# Reading an Antibody Interface, One Mutation at a Time

The target is a type II toxin-antitoxin system mRNA interferase toxin of the RelE/StbE family, from Paracoccaceae.

Target sequence: MPSARPDWTDEARQDLAAIIAYIAADNPAAADAFLDRIIDRTDSLPHHPHAFRKGRLPGTREMVLHPHYILVYAPRADGILILRLLHSARNWP

Starting antibody, heavy and light variable domains: VH: QVQLVQSGAEVKKPGASVKVSCKASGYTSNKPPTNWVRQAPGQGLEWMGWILRGIGLTNYAQKVQGRVTMTADTSTSTAYMDLRSLRSDDTAVYYCARILRPGKREGIDENSVWGQGTTVTVSS VL: DIVMTQTPLSLSVTPGQPASISCKSSQSLLSSNGVSGLYWYLQKPGQPPQLLIYEVSNRFSGVPDRFSGSGSGTDFTLKISRVEAEDVGIYYCMQVDLVSSTFGQGTKVEIK

Predicted complex (target, then binder):
């Protein structure tokens, strides 16, 4: 059976939209490349759900996507839930 | 070859909704968004927005913001455009399209492909 | 939103003669990486639009070399060196952007 694709929270989608808009204002090609990389990296997560460091919240993990951006996700029995996409210097939660 | 096949023509009354489907056949990447473009009779092309089907990320043109919802079903490679509170000036042919992204070249992730169009007529 | 203005809106051409269509944007399309998302489409009667030129001057696969694009900043031009019968239709310029995209009004090209 193929691994389930990750689910995204509305907050995670909003985080991504804001980051893409920020990058695209200066460099549209970099924004497209970032988006492509996120698709590739998140599509691989179900195969390696515990490969990245434990997150700030219990039950979460954090994957570095870019020197300045971190993806926060929760591995679950039925797949991956992507919770947030954060700037690495951000105080979150 | 990638093809985009759209649902059939619709006739609607003002105030109703319409949902147009766009099924991709052949190999399709999740990376390029599916764009929606409409064309009123005798008028030019109008971009309505796009959806990135794998993530569900959407971006809508300001003119239709609040009345449009774009969705996708990745298991069937189908995108949908739902337009609500229809008015007579929503009468148009609605296209789904893959648009080559700036800075990208034609390839497995990038193509220029248009659906055949779906005529939506809004009349009382 | 960026406004795209095409001139002329209609063009009648003797077969074999050149044609030229202008497209002006309300603000510069030049990005920091030197790429301008300016595309040209042809819509033949009864058909969906088809891509001719992407990023100002690159011909799409299968497009004859009689089509060429040029320009920069806010001023762009599509040229057809020798108009043929199969070139009739409506030509659109399009500004393509991840955040918002816009078409010009279109230019109808007819054969005299």
């Amino acid at each position: 059976m193929p691994s389930a694709r990750p689910d995204w929270t509305d907050e995670a989608r909003q985080d991504l939209a804001a980051i893409i808009a920020y990058i695209a204002a200066d460099n549209p090609a970099a924004a497209d490349a970032f988006l492509d990389r996120i698709i590739d990296r998140t599509d691989s997560l179900p195969h390696h759900p515990h490969a990245f460091r434990k997150g700030r919240l219990p039950g979460t993990r954090e994957m570095v996507l870019h020197p300045h951006y971190i993806l926060v996700y929760a591995p679950r029995a039925d797949g991956i839930l992507i919770l947030r996409l954060l700037h690495s210097a951000r105080n979150w939660p | 070859q990638v093809q985009l096949v759209q649902s059939g023509a619709e006739v609607k009354k003002p105030g109703a909704s319409v949902k147009v489907s766009c099924k991709a056949s052949g190999y399709t990447s999740n990376k390029p968004p599916t764009n929606w473009v409409r064309q009123a009779p005798g008028q030019g092309l109008e971009w309505m927005g796009w959806i990135l089907r794998g993530i569900g990320l959407t971006n809508y043109a300001q003119k239709v913001q609040g009345r449009v919802t774009m969705t996708a079903d990745t298991s069937t490679s189908t995108a949908y455009m739902d337009l609500r509170s229809l008015r007579s000036d929503d009468t148009a042919v609605y296209y789904c399209a893959r648009i080559l992204r700036p800075g990208k070249r034609e390839g497995i992730d990038e193509n220029s492909v248009w659906g055949q169009g779906t005529t939506v007529t809004v009349s009382s | 939103d960026i406004v795209m203005t095409q001139t002329p809106l209609s063009l009648s051409v003797t077969p074999g003669q050149p044609a030229s269509i202008s497209c002006k944007s309300s603000q510069s399309l030049l990005s920091s990486n030197g790429v301008s998302g300016l595309y040209w489409y042809l819509q033949k009667p009864g058909q969906p639009p088809q891509l001719l030129i992407y990023e100002v001057s690159n011909r799409f696969s299968g497009v004859p070399d009689r089509f060429s694009g040029s320009g920069s900043g806010t001023d762009f031009t599509l040229k057809i060196s020798r108009v043929e019968a199969e070139d009739v239709g409506i030509y659109y310029c399009m500004q393509v952007d991840l955040v918002s995209s816009t078409f010009g009004q279109g230019t109808k090209v007819e054969i005299k």

Every structure here is computed, and so is every change in binding, which reflects how a structure prediction model rates each variant's interface; nothing is measured. Residues are numbered straight along each chain as shown.

## 1. Heavy-chain Ile55Leu + Leu57Gln + Arg101His

What happens when three heavy-chain contact residues change together? In CDR-H2, Ile55 packs against target Trp8, Leu16 and Ile39, and its backbone hydrogen-bonds to target Arg13. Leu57 packs on target Leu16 and Ala17. In CDR-H3, Arg101 forms salt bridges with target Asp32 and Asp36.

Prediction: affinity falls steeply, and the baseline stays as it is. The model cannot place the new side chains with confidence, so there are no new contacts to read. One plausible factor is polar Gln57 replacing a greasy residue beside Leu16 and Ala17, but the three mutations cannot be separated.

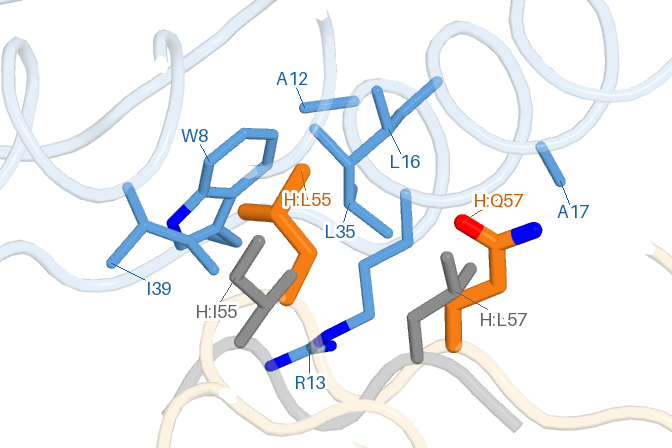
Close-up of heavy-chain Ile55Leu and Leu57Gln, with the variant laid onto the earlier design's pose, near target Trp8, Ala12, Arg13, Leu16, Ala17, Leu35 and Ile39; old side chains are gray, new ones orange and the target's residues blue. Only one of the repeated predictions is pictured each time, with dashes for its possible hydrogen bonds; the text goes by what most predictions agree on, which may be fewer bonds.

## 2. Heavy-chain Leu57Ile

Does the shape of the greasy side chain at CDR-H2 position 57 matter? Leu57 sits against target Leu16 and Ala17, and isoleucine is an isomer of the same size.

Prediction: affinity is essentially unchanged, and the baseline is kept. Ile57 still packs on target Leu16 but trades Ala17 for Arg13. Elsewhere, heavy-chain Glu110 comes close to target Asp36, a pairing of like charges. The near-tie probably reflects how similar the two side chains are in size and polarity.

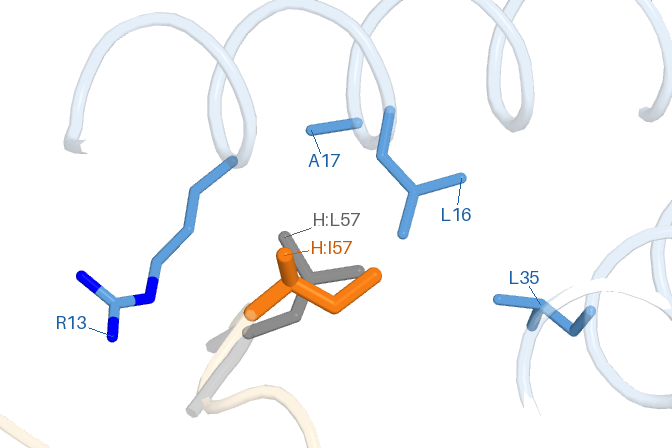
Close-up of heavy-chain Leu57Ile with target Arg13, Leu16, Ala17 and Leu35.

## 3. Heavy-chain Asn30Ile + Leu52Tyr

Can one position turn greasier while another gains an aromatic ring? Asn30, in CDR-H1, only grazes target Ile39. Leu52, in CDR-H2, packs on target Leu35 and Ile39.

Prediction: the pair performs about level with the baseline in silico, so neither mutation is carried forward. Ile30 now packs on target Arg5 and Ile39, while Tyr52 keeps Leu35 but loses Ile39. Farther off, heavy-chain Lys31 gives up its packing on Asp36, Arg101 its salt bridge with Asp32, and light-chain Ser31 its contact with Pro28. Gains and losses may simply offset each other.

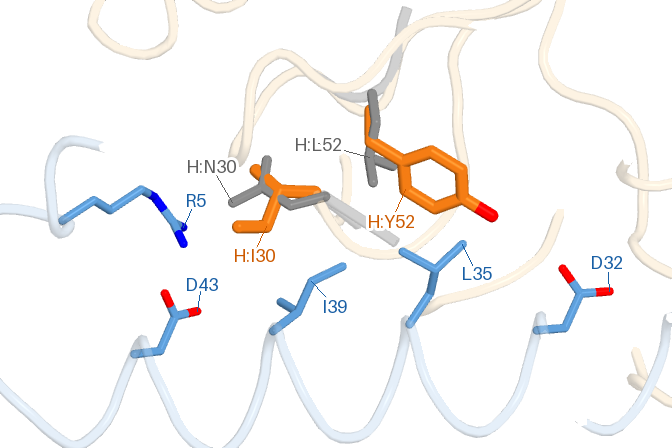
Close-up of heavy-chain Leu52Tyr and Asn30Ile with target Arg5, Asp32, Leu35, Ile39 and Asp43.

## 4. Heavy-chain Ile55Trp + Gly56Tyr + Leu57Lys

How much bulk and charge can the tip of CDR-H2 take? Ile55 packs on target Trp8, Leu16 and Ile39, with its backbone bonded to Arg13. Gly56 lies near Arg13 with little real contact, and Leu57 covers Leu16 and Ala17.

Prediction: this triple mutant is expected to reduce affinity severely, and the baseline stands. None of the three new residues is placed confidently. Two large rings where a medium-sized residue and a glycine sat may be too bulky for this spot, though the charge on Lys57 could be equally to blame.

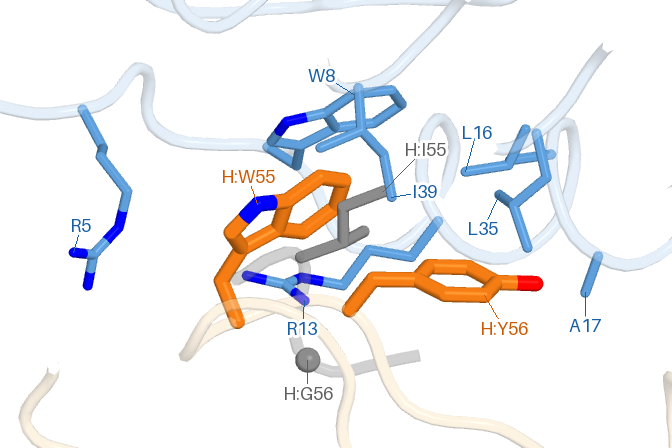
Close-up of heavy-chain Ile55Trp and Gly56Tyr with target Arg5, Trp8, Arg13, Leu16, Ala17, Leu35 and Ile39.

## 5. Heavy-chain Pro33Phe + Leu52Ile + Arg101Tyr

What if all three heavy-chain loops change at once? Pro33, in CDR-H1, has no steady contact with the target. Leu52 packs on target Leu35 and Ile39, and Arg101 holds Asp32 and Asp36 through salt bridges.

Prediction: the variant underperforms in silico, so the baseline is retained. Again the model offers no reliable position for the new side chains. Tyr101 lacks the positive charge that arginine presents to the two aspartates, which is a likely contributor, but the shared result cannot be pinned on it.

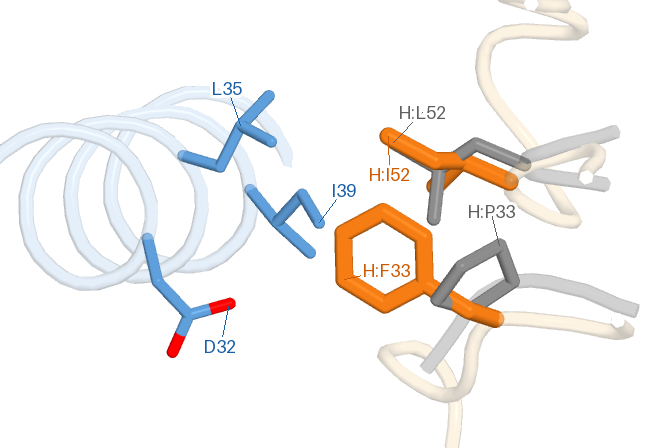
Close-up of heavy-chain Leu52Ile and Pro33Phe with target Asp32, Leu35 and Ile39.

## 6. Heavy-chain Gly56Arg + Leu57His, light-chain Leu98Met

Can both chains be altered together without cost? Heavy-chain Gly56 skirts target Arg13, and Leu57 packs on Leu16 and Ala17. Light-chain Leu98, in CDR-L3, packs on target Ile20.

Prediction: affinity falls, and the baseline does not move. His57 keeps Leu16 and Ala17 and adds Leu35, while light-chain Met98 shifts from Ile20 to Asp32 and Leu35. Heavy-chain Lys31 loses its packing on Asp36. Arg56 ends up near target Arg13, and repulsion between the two positive charges is a reasonable suspect.

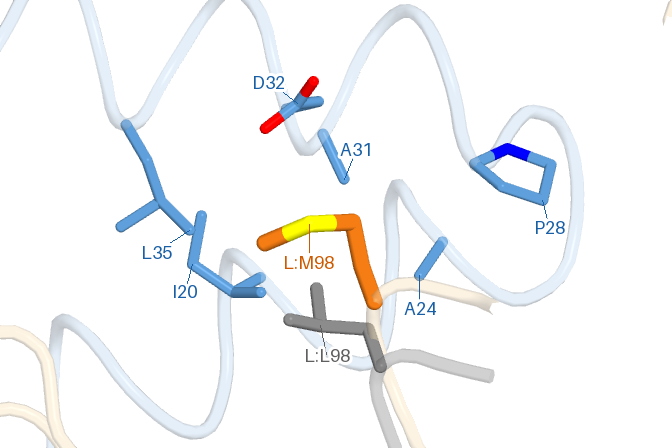
Close-up of light-chain Leu98Met with target Ile20, Ala24, Pro28, Ala31, Asp32 and Leu35.

## 7. Heavy-chain Ser112Ala

Can a residue that never meets the target influence binding? Ser112 lies late in CDR-H3 and makes no steady target contact. The mutation removes only a small polar group.

Prediction: affinity rises, and Ser112Ala joins the baseline. Ala112 does not touch the target either, and the one recorded change is a loss: light-chain Leu98 no longer packs on target Ile20. The contacts therefore do not explain the gain.

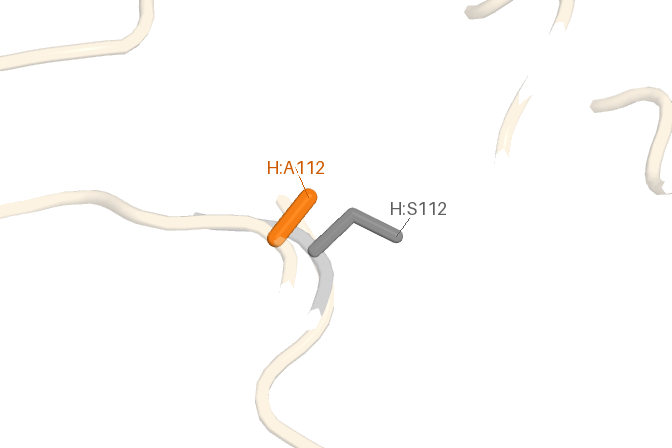
Close-up of heavy-chain Ser112Ala, with no target residue close enough to be drawn.

## 8. Heavy-chain Gly54Asn + Arg101Met

Is a new side chain in CDR-H2 worth having if Arg101 becomes uncharged? Gly54 sits near target Arg5 but scarcely meets it. Arg101 forms salt bridges with target Asp32 and Asp36.

Prediction: the pair is expected to reduce affinity, so the baseline is unchanged. Asn54 does pack on Arg5, and light-chain Leu98 regains Ile20. However, Met101 merely brushes Asp32, heavy-chain Ile55 loses Ile39, and heavy-chain Glu110 sits near Asp36 with the same charge. Methionine cannot form arginine's salt bridges, which probably accounts for part of the drop.

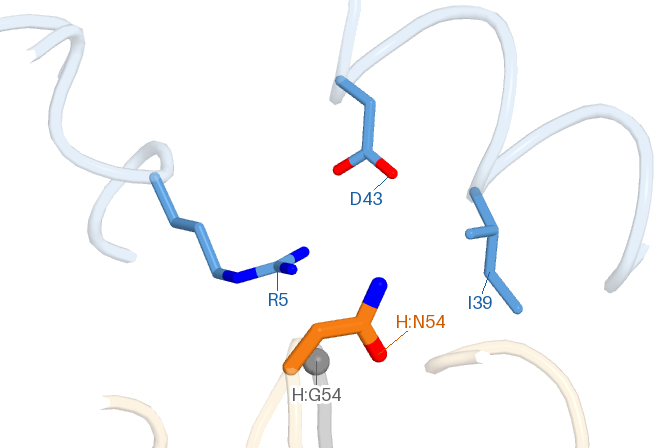
Close-up of heavy-chain Gly54Asn with target Arg5, Ile39 and Asp43.

## 9. Heavy-chain Gly107Asn + light-chain Ser31Trp

What does a large aromatic residue do at the light chain's edge of the interface? In this baseline, neither heavy-chain Gly107, in CDR-H3, nor light-chain Ser31, in CDR-L1, holds a steady target contact.

Prediction: the double mutant outperforms the baseline in silico, and both mutations are carried forward. Light-chain Trp31 packs on target Pro28, Ala29 and Asp32. Heavy-chain Arg101 gains a side-chain hydrogen bond to the backbone of Asp32, and Lys104 adds a salt bridge with Asp32. Ile55 loses Ile39, and light-chain Leu98 loses Ala31. Tryptophan's broad surface likely helps, but Asn107, which touches nothing on the target, was not tested separately.

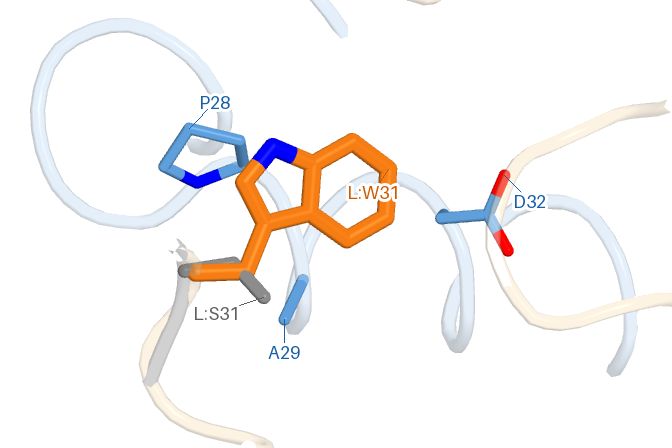
Close-up of light-chain Ser31Trp, with the old binder laid onto the new pose, near target Pro28, Ala29 and Asp32.

## 10. Heavy-chain Gly54Ser

Does a small polar side chain at position 54 help by itself? Gly54, in CDR-H2, remains close to target Arg5 without firm contact.

Prediction: there is no meaningful shift in affinity, and the baseline keeps Gly54. Ser54 meets Arg5 as faintly as glycine did, and heavy-chain Ile55 loses its packing on Leu16. So short a side chain probably adds too little contact to matter here.

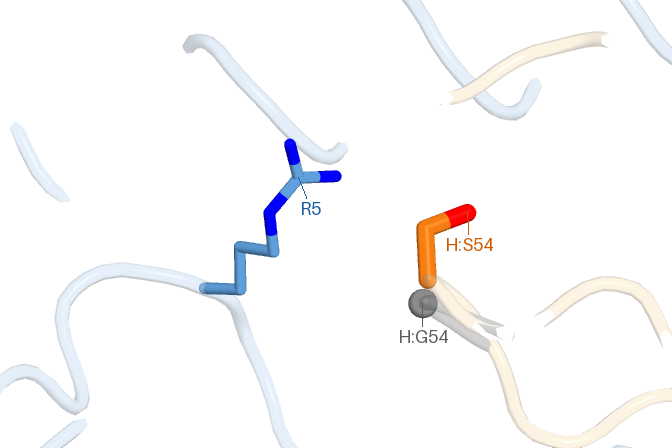
Close-up of heavy-chain Gly54Ser with target Arg5.

## 11. Heavy-chain Pro33Leu + Gly54Ser, light-chain Ser36Thr

What does the same serine do in the company of two other mutations? Heavy-chain Pro33, in CDR-H1, and light-chain Ser36, in CDR-L1, have no steady contact with the target. Heavy-chain Gly54 barely reaches Arg5.

Prediction: affinity rises, and all three mutations enter the baseline. Ser54 now packs on target Arg5, but Leu33 and Thr36 still touch nothing there, and Ile55 again loses Leu16. Since Gly54Ser alone was level in round 10, the gain seems to depend on Leu33, Thr36 or the combination; the contacts do not say which.

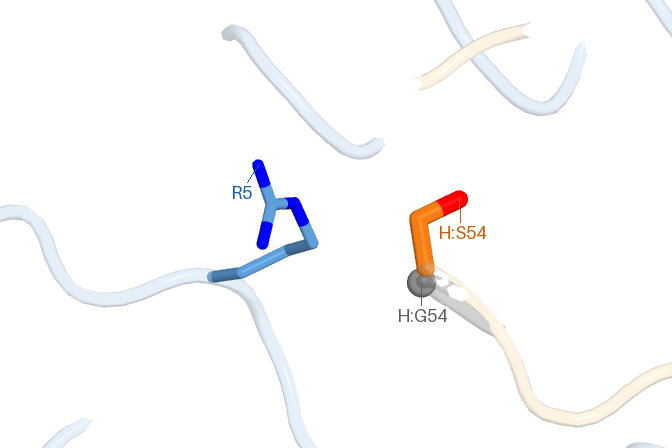
Close-up of heavy-chain Gly54Ser in this triple mutant, with target Arg5.

## 12. Heavy-chain Asn30Gln + Arg101Lys + Lys104Asn

How much of the charged CDR-H3 contact can be altered? Asn30, in CDR-H1, now packs on target Arg5. Arg101 makes salt bridges with Asp32 and Asp36 plus a side-chain hydrogen bond to the backbone of Asp32. Lys104 forms salt bridges with the same two aspartates.

Prediction: affinity drops sharply, and the baseline holds. Lys101 keeps both salt bridges but not the hydrogen bond. Asn104 has no steady target contact, Gln30 hardly meets Arg5, and light-chain Trp31 loses Asp32. Removing the positive charge at position 104 is a likely cause, though not an isolated one.

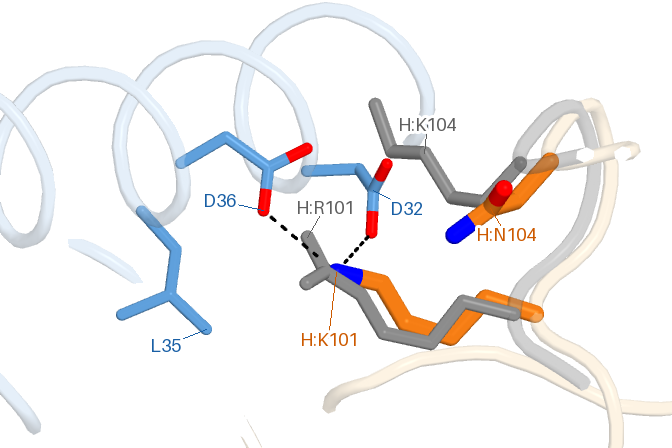
Close-up of heavy-chain Arg101Lys and Lys104Asn with target Asp32, Leu35 and Asp36.

## 13. Light-chain Leu98Val

Will a slightly smaller greasy residue do at CDR-L3 position 98? In the current baseline, Leu98 packs on target Asp32 and Leu35.

Prediction: the variant is on a par with the baseline in silico, so Leu98 stays. Val98 packs on Ala31 and Asp32, giving up Leu35. Heavy-chain Ile55 recovers Leu16, and light-chain Val99 gains Ala24. Valine is still greasy, which may be why the change is tolerated.

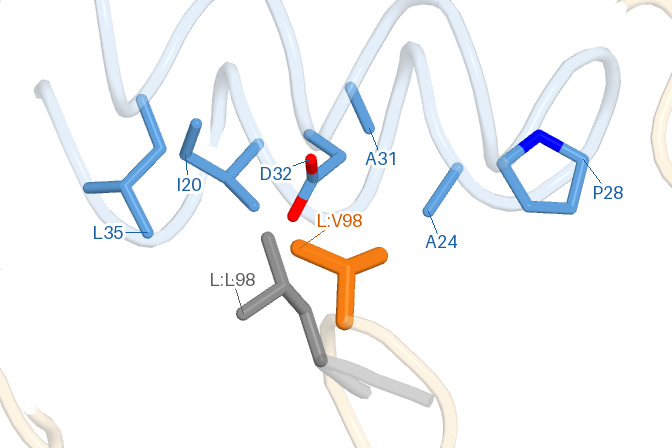
Close-up of light-chain Leu98Val with target Ile20, Ala24, Pro28, Ala31, Asp32 and Leu35.

## 14. Heavy-chain Leu52Phe + light-chain Leu98Lys

Could a positive charge in CDR-L3 make use of target Asp32? Light-chain Leu98 packs on Asp32 and Leu35, while heavy-chain Leu52 packs on Ile39.

Prediction: the pair falls far below the baseline, which is retained. Lys98 does form a salt bridge with Asp32, and Phe52 packs on both Leu35 and Ile39. Yet Arg101 loses its hydrogen bond to the backbone of Asp32. Because Arg101 and Lys104 already bring positive charge to Asp32, a third may crowd the site with like charges.

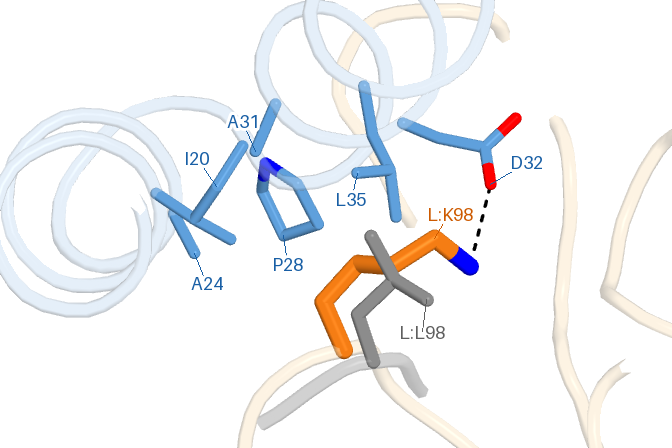
Close-up of light-chain Leu98Lys with target Ile20, Ala24, Pro28, Ala31, Asp32 and Leu35.

## 15. Light-chain Val35Ile + Ser100Gly

Do changes behind the light chain's contact surface register at all? Val35, in CDR-L1, and Ser100, in CDR-L3, make no steady target contact.

Prediction: affinity holds steady, and neither mutation is adopted. Ile35 and Gly100 remain clear of the target. Heavy-chain Ile55 picks up Leu16 and light-chain Val99 picks up Ala24, but these extra contacts bring no predicted benefit.

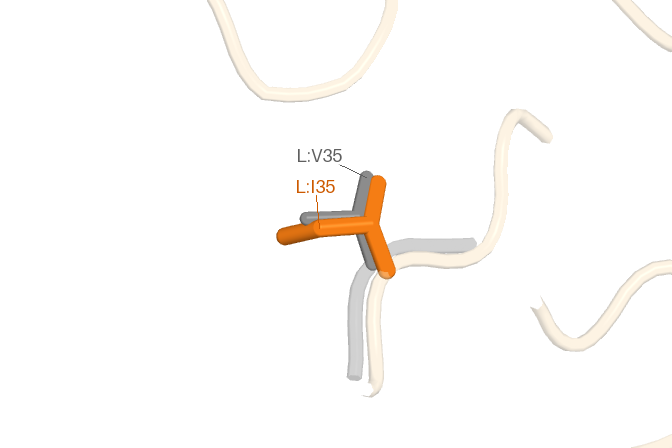
Close-up of light-chain Val35Ile, with no target residue close enough to be drawn.

## 16. Heavy-chain Arg101Lys + light-chain Leu98Phe + Val99Ile

Can more greasy surface in CDR-L3 offset a change at Arg101? Arg101 has its salt bridges with target Asp32 and Asp36 and its hydrogen bond to the Asp32 backbone. Light-chain Leu98 packs on Asp32 and Leu35, and Val99 lightly meets Ala21 and Ala24.

Prediction: affinity falls, leaving the baseline intact. Phe98 packs on Ile20, Ala31, Asp32 and Leu35, and Ile99 on Ile20 and Ala24. Heavy-chain Leu52 and Leu57 both gain Leu35, and Ile55 gains Leu16. Against that, Lys101 keeps only the Asp32 salt bridge, and light-chain Trp31 loses Asp32. The weakened polar contacts may outweigh the added packing.

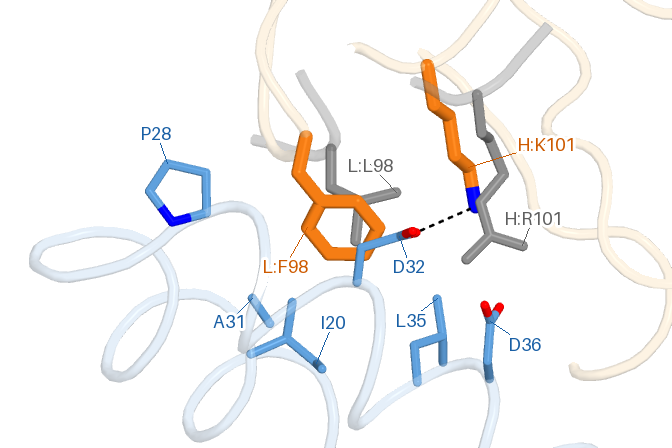
Close-up of light-chain Leu98Phe and heavy-chain Arg101Lys with target Ile20, Pro28, Ala31, Asp32, Leu35 and Asp36.

## 17. Heavy-chain Asp109Glu

Does lengthening an acidic side chain away from the target matter? Asp109, in CDR-H3, has no steady target contact.

Prediction: affinity stays about the same, and Asp109 is kept. Glu109 does not reach the target either. With the charge preserved and no contact made or lost, a neutral result is unsurprising.

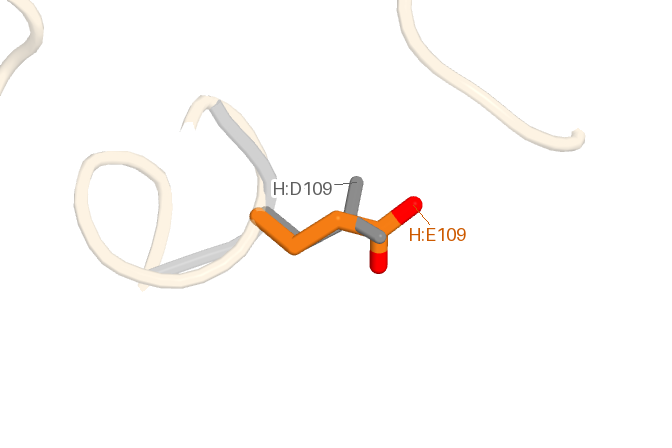
Close-up of heavy-chain Asp109Glu, with no target residue close enough to be drawn.

## The best design overall

The best design is the baseline set in round 11. It carries heavy-chain Pro33Leu, Gly54Ser, Gly107Asn and Ser112Ala, with light-chain Ser31Trp and Ser36Thr. Its predicted affinity is far above that of the starting antibody, and its interface is modelled with confidence.

Best design, heavy and light variable domains: VH: QVQLVQSGAEVKKPGASVKVSCKASGYTSNKPLTNWVRQAPGQGLEWMGWILRSIGLTNYAQKVQGRVTMTADTSTSTAYMDLRSLRSDDTAVYYCARILRPGKRENIDENAVWGQGTTVTVSS VL: DIVMTQTPLSLSVTPGQPASISCKSSQSLLWSNGVTGLYWYLQKPGQPPQLLIYEVSNRFSGVPDRFSGSGSGTDFTLKISRVEAEDVGIYYCMQVDLVSSTFGQGTKVEIK

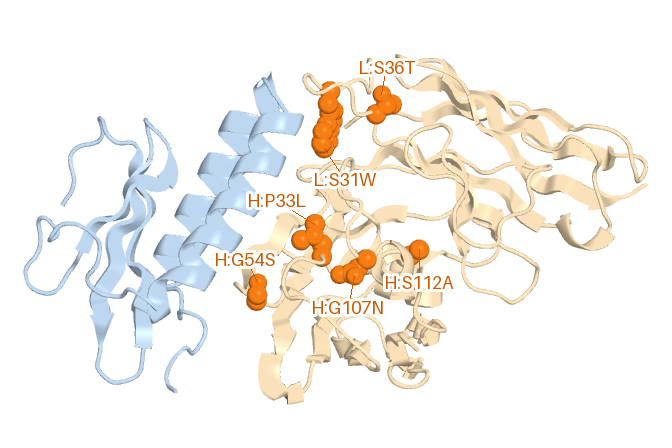
The whole complex, with the target pale blue, the binder pale orange and the side chains that differ from the start shown as orange spheres.

## What this target wants from a binder

The predictions favor positive charge facing target Asp32 and Asp36. Heavy-chain Arg101 and Lys104 supply it, and every variant that changes either one loses ground, even when lysine replaces Arg101. Those mutations always came with others, so the cost of each alone is unknown. Heavy-chain Lys31, never mutated, pairs similarly with Asp40.

Beside the charges, the predictions favor modest greasy side chains. Heavy-chain Leu57 faces target Leu16 and Ala17; isoleucine is tolerated there, while glutamine, lysine and histidine appear only in losing combinations. Heavy-chain Ile55 meets Trp8, and both of its replacements, leucine and tryptophan, belong to triple mutants that fare badly. Heavy-chain Leu52 covers Ile39, and no replacement tried there improves the prediction. At light-chain position 98, leucine and valine are equivalent, whereas lysine, methionine and phenylalanine occur only in losing sets.

On the light-chain side, a broad aromatic residue at position 31 suits target Pro28, Ala29 and Asp32, though its gain is shared with Gly107Asn. At heavy-chain position 54, serine near Arg5 is neutral alone and part of a winning trio.

The predictions advise against putting arginine at heavy-chain position 56, near target Arg13, or adding a third positive charge around Asp32, though neither was tested alone. They also show that contacts are not the whole story: Ser112Ala helps without touching the target, and several variants gain packing yet do no better.